Target, a fungal AP complex mu/sigma subunit domain-containing protein: MISAFFIFNQKGEVLISRLYRTDLKRSIADVFRIQVISNSDVRSPIITLGSTSFFHVRVNNVYLMAVTKNNANAALVFEFIYKFMNIARSYFGKVDEESVRNNFVLIYELIDGKQPF

Starting design, a 63-residue minibinder: SDELAAIAAIQILFIYLVVADNNPNDPKKRAEAKSSASSVYEKARPYMSEQFRRLAERIISDI

The site centred on a helical stretch of the target from A74 to R89, where F78, Y82 and M85 offered a hydrophobic surface. Beside it lay a strand carrying H56 and V57, and loops carrying P45, I46, N60 and N73. The binder met this surface with helices 1 and 3. All structures and binding outcomes here were computed, and none was measured experimentally.

The first variant changed F to G at position 52, in binder helix 3, and was a far poorer predicted binder than the starting design. F52 had rested against target A74 and A75, whereas the variant could not be placed reliably. Glycine removes the ring and tends to destabilise helices, and either effect could have contributed.

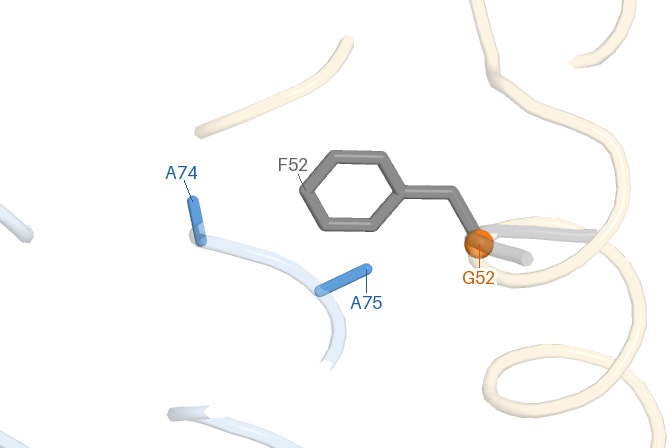
F to G at position 52, overlaid on the earlier pose, with the old side chain gray, the new residue orange and target A74 and A75 blue. Dashes in these pictures mark polar contacts in a single prediction; the text goes by what most predictions agree on, which may be fewer bonds.

Changing V to N at position 18, in helix 1, gave a poorer predicted binder. The valine had only grazed target V59, N60 and M85, and no dependable pose emerged with asparagine. Such light contacts explained little, although a polar amide may have been unwelcome beside the nonpolar V59 and M85.

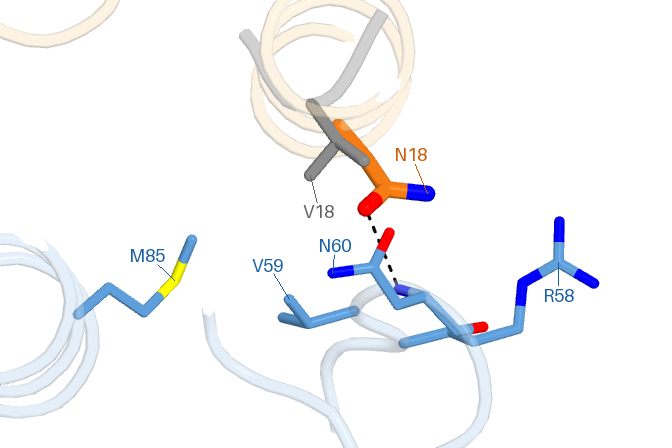
V to N at position 18, with target R58, V59, N60 and M85.

With D to H at position 62, near the end of helix 3, the design was a poorer predicted binder. The aspartate had formed hydrogen bonds with target Y82 and N86. The new pose was uncertain, but a bulkier, mostly neutral ring may not have reproduced the carboxylate's bonding geometry.

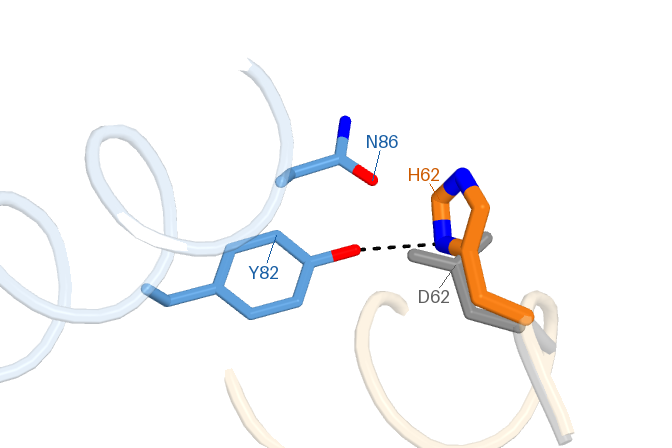
D to H at position 62, with target Y82 and N86.

The mutation L to E at position 17, in helix 1, produced a far poorer predicted binder. Leucine had lain against target Y82, and the glutamate variant had no reliable placement. Partly burying a charge beside an aromatic ring means stripping away water, which probably added to the cost of losing the nonpolar contact.

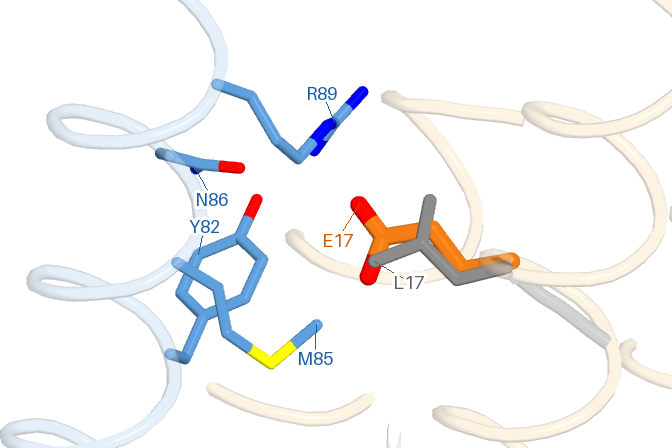
L to E at position 17, overlaid on the earlier pose, with target Y82, M85, N86 and R89.

Next came Q to N at position 11, in helix 1, a poorer predicted binder than the starting design. Glutamine had touched target P45, while asparagine's contacts could not be established. Both carry an amide, so the shorter reach or weaker helix preference of asparagine seemed the likely cause.

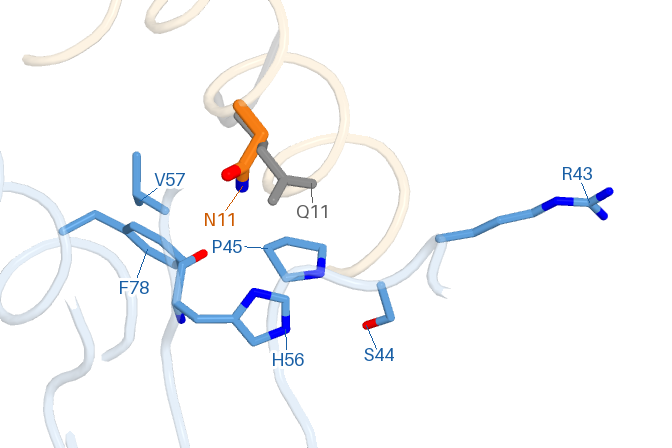
Q to N at position 11, with target residues including P45, H56, V57 and F78.

A far poorer predicted binder resulted from A to I at position 8, in helix 1. Alanine had just brushed target P45, and with isoleucine the complex was not modelled convincingly. There may have been too little room beside that loop for a larger, branched side chain.

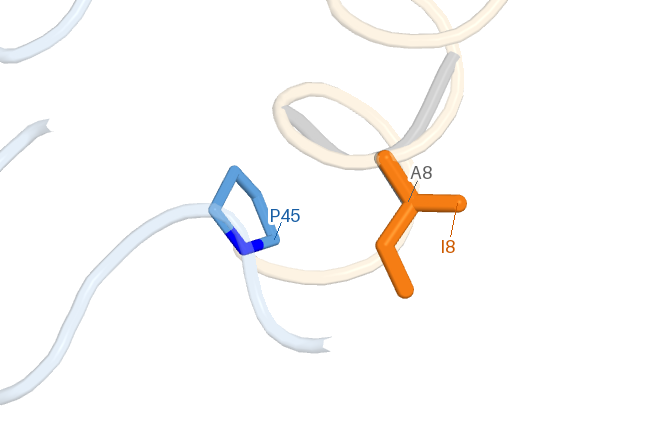
A to I at position 8, overlaid on the earlier pose, with target P45.

The variant with I to S at position 59, in helix 3, was a poorer predicted binder. Isoleucine had been part of the nonpolar surface around target Y82. No trustworthy pose was found for serine, which was presumably too small and polar to cover the ring in the same way.

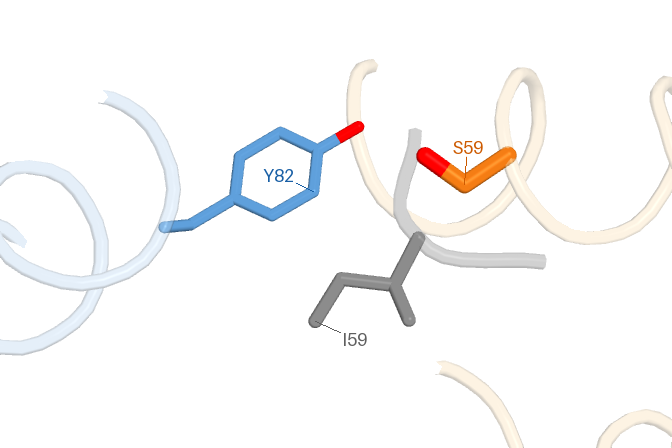
I to S at position 59, overlaid on the earlier pose, with target Y82.

Mutating L to K at position 55, in helix 3, made the design a far poorer predicted binder. Leucine had nestled among target F78, E79 and Y82, and the variant's placement was unresolved. Lysine might in principle have paired with E79, but the cost of putting a charge into this largely hydrophobic contact probably outweighed any such gain.

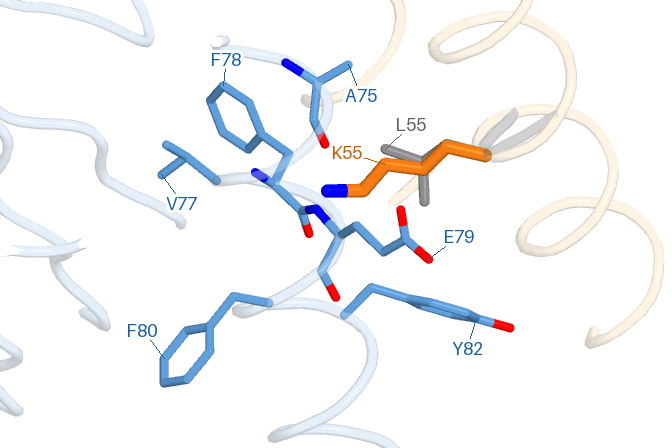
L to K at position 55, overlaid on the earlier pose, with target residues including F78, E79 and Y82.

At the same site, L to F at position 55 gave a poorer predicted binder than the starting design, though the drop was smaller than with lysine. No reliable arrangement replaced leucine's packing with target F78, E79 and Y82. Together these variants suggested that the position needed leucine's size and shape as well as its hydrophobicity.

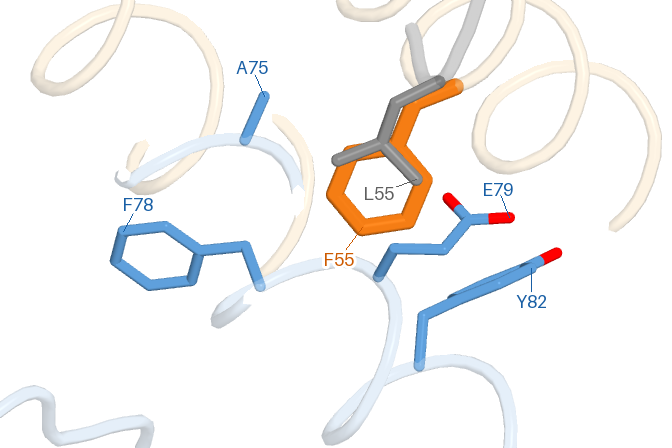
L to F at position 55, with target A75, F78, E79 and Y82.

In helix 1, I to F at position 7 yielded a poorer predicted binder. Isoleucine had fitted between the target's loop residues P45 and I46 and its helical residues A74 and F78. The variant's pose was doubtful, and a rigid ring may have been too large for that space.

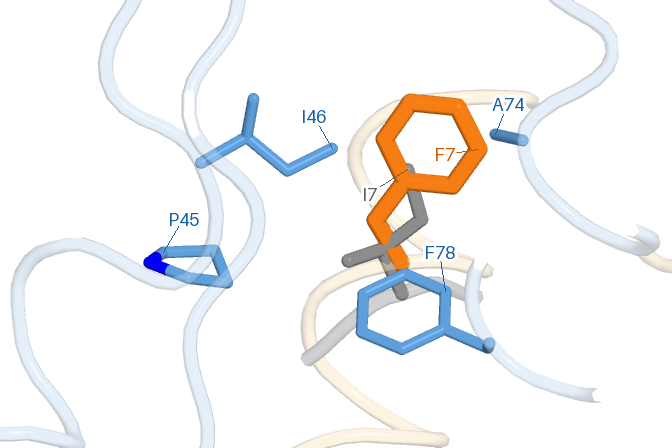
I to F at position 7, with target P45, I46, A74 and F78.

After F to N at position 14, in the middle of helix 1, the design was a far poorer predicted binder. The phenylalanine had sat against target V57, F78, Y82 and M85, at the heart of the site. Asparagine gave no credible pose, most likely because a small polar group could not fill this hydrophobic patch.

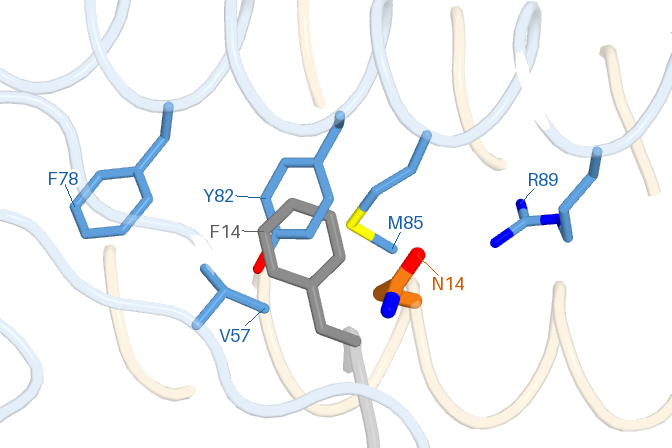
F to N at position 14, with target V57, F78, Y82, M85 and R89.

Changing Q to F at position 11 left predicted binding about the same. The binder adopted a different pose, however: glutamine had touched target P45, but phenylalanine lay against target F80, K83, F84, I87, L110 and I111. The tie therefore said little about whether a ring suited the original site. The starting design remained the best design so far.

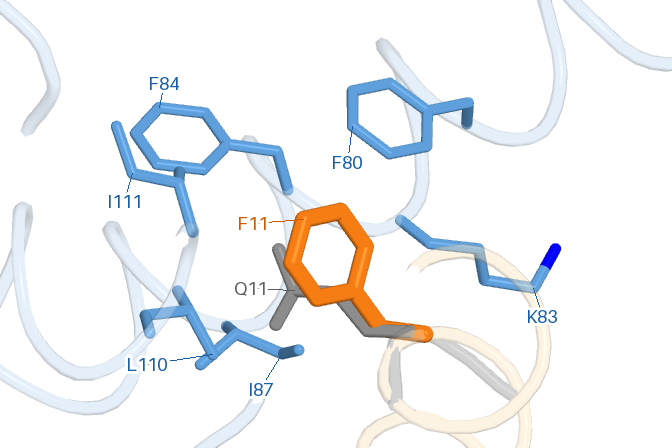
Q to F at position 11, with the old binder overlaid on the new pose beside target F80, K83, F84, I87, L110 and I111.

The mutation D to R at position 21, near the end of helix 1, produced a far better predicted binder. Aspartate had formed a salt bridge with target R89. Arginine instead made a hydrogen bond to target N86 and lay along R89, bringing like charges close together. The new bond and packing may have outweighed the repulsion, but the contacts did not fully explain so large a gain. This became the best design so far, and binder R21 was carried forward.

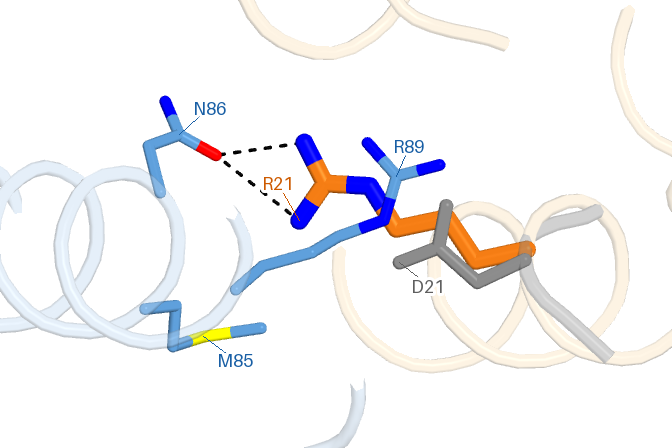
D to R at position 21, with target M85, N86 and R89.

On that background, F to L at position 52 gave a far poorer predicted binder. The ring had covered target A74 and A75, and the leucine variant could not be positioned with confidence. Leucine is hydrophobic and favors helices, so this pointed to a need for the broad ring itself against the small alanines.

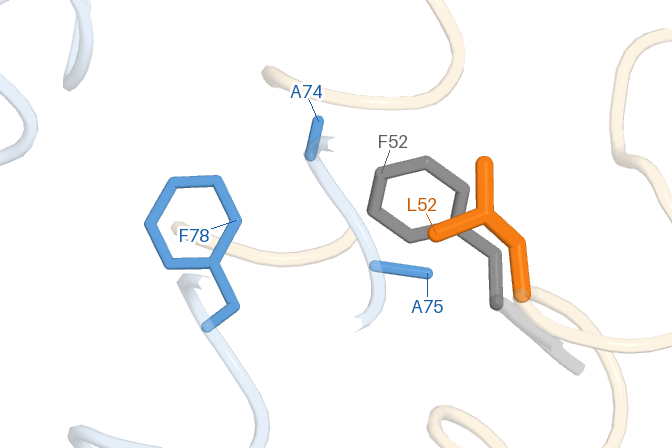
F to L at position 52, with target A74, A75 and F78.

With Q to K at position 11, the design was a far better predicted binder than the best design so far. In the R21 background, glutamine already made hydrogen bonds to the backbone of target P45 and H56 and touched P45 and F78. Lysine kept all of these, adding packing and a further hydrogen bond with H56. Elsewhere, binder L4 gained contact with target P45, and binder I7 regained it with target I46. A long, flexible hydrogen-bond donor apparently suited this spot and may have helped seat helix 1. Binder K11 was carried forward alongside R21.

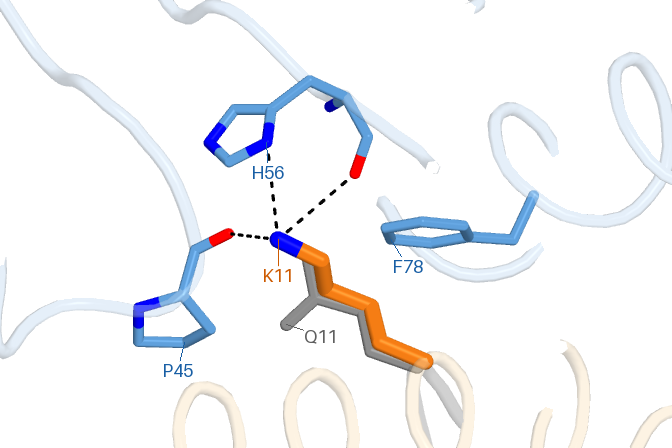
Q to K at position 11, with target P45, H56 and F78.

Mutating K to P at position 11 turned that design into a far poorer predicted binder. Lysine's bonds and packing around target P45, H56 and F78 gave way to an uncertain pose. Proline cannot donate those hydrogen bonds, and it probably also distorted helix 1.

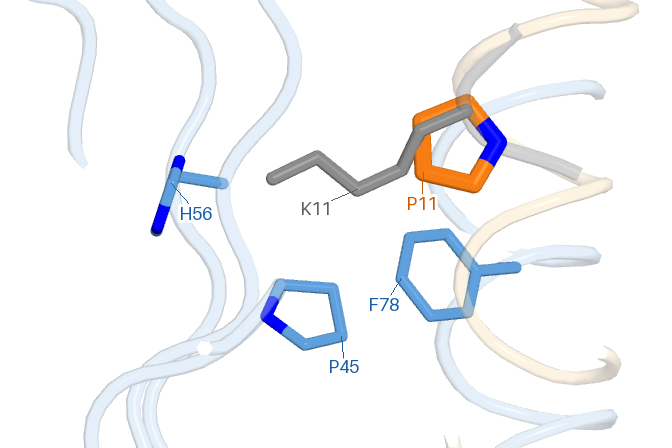
K to P at position 11, overlaid on the earlier pose, with target P45, H56 and F78.

The variant with F to V at position 52 was a far poorer predicted binder than the best design so far. Phenylalanine had again covered target A74 and A75, and valine gave no dependable placement. As with glycine and leucine, a smaller residue seemed unable to replace the aromatic surface.

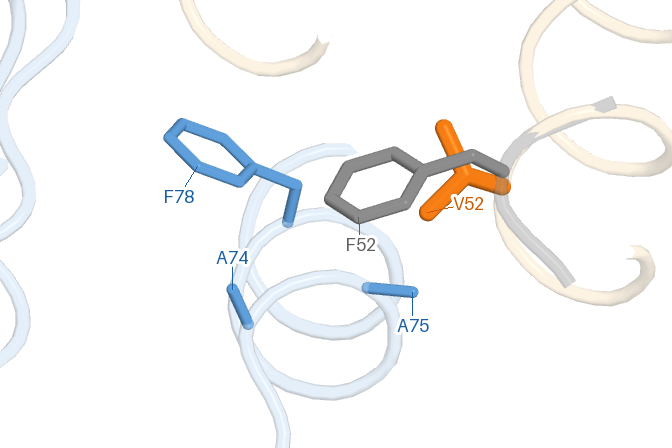
F to V at position 52, overlaid on the earlier pose, with target A74, A75 and F78.

The best design overall combined D to R at position 21 with Q to K at position 11. It was a far better predicted binder than the starting design, with a confidently modelled interface.

Final design: SDELAAIAAIKILFIYLVVARNNPNDPKKRAEAKSSASSVYEKARPYMSEQFRRLAERIISDI

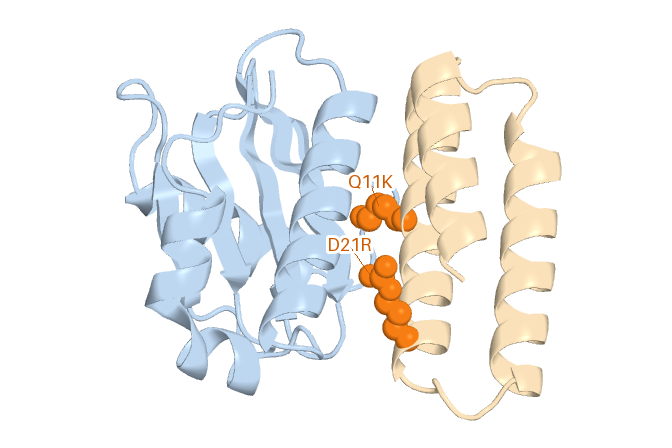
The whole final complex, with the target pale blue, the binder pale orange and the side chains that differ from the start as orange spheres.

For this target, the predictions favored a closely fitted hydrophobic face on the binder: F14 against target V57, F78, Y82 and M85, I7 between the target's P45 loop and its helix, and L17, L55 and I59 around target Y82. They also favored phenylalanine at binder position 52 over target A74 and A75, a small alanine at position 8, and valine over asparagine at position 18.

Around that face, the predictions preferred long hydrogen-bond donors, with lysine at binder position 11 reaching target P45 and H56, and arginine at position 21 reaching target N86 despite the nearby R89. Aspartate at position 62, still bonded to target Y82 in the final design, was preferred to histidine. Binder N22, Q51 and R58 made polar contacts with target N60, N73 and E79 respectively, but were never varied. The changes to avoid, by these predictions, were polar or charged residues in the hydrophobic face, added bulk at positions 7, 8 and 55, smaller residues at position 52, and asparagine or proline at position 11.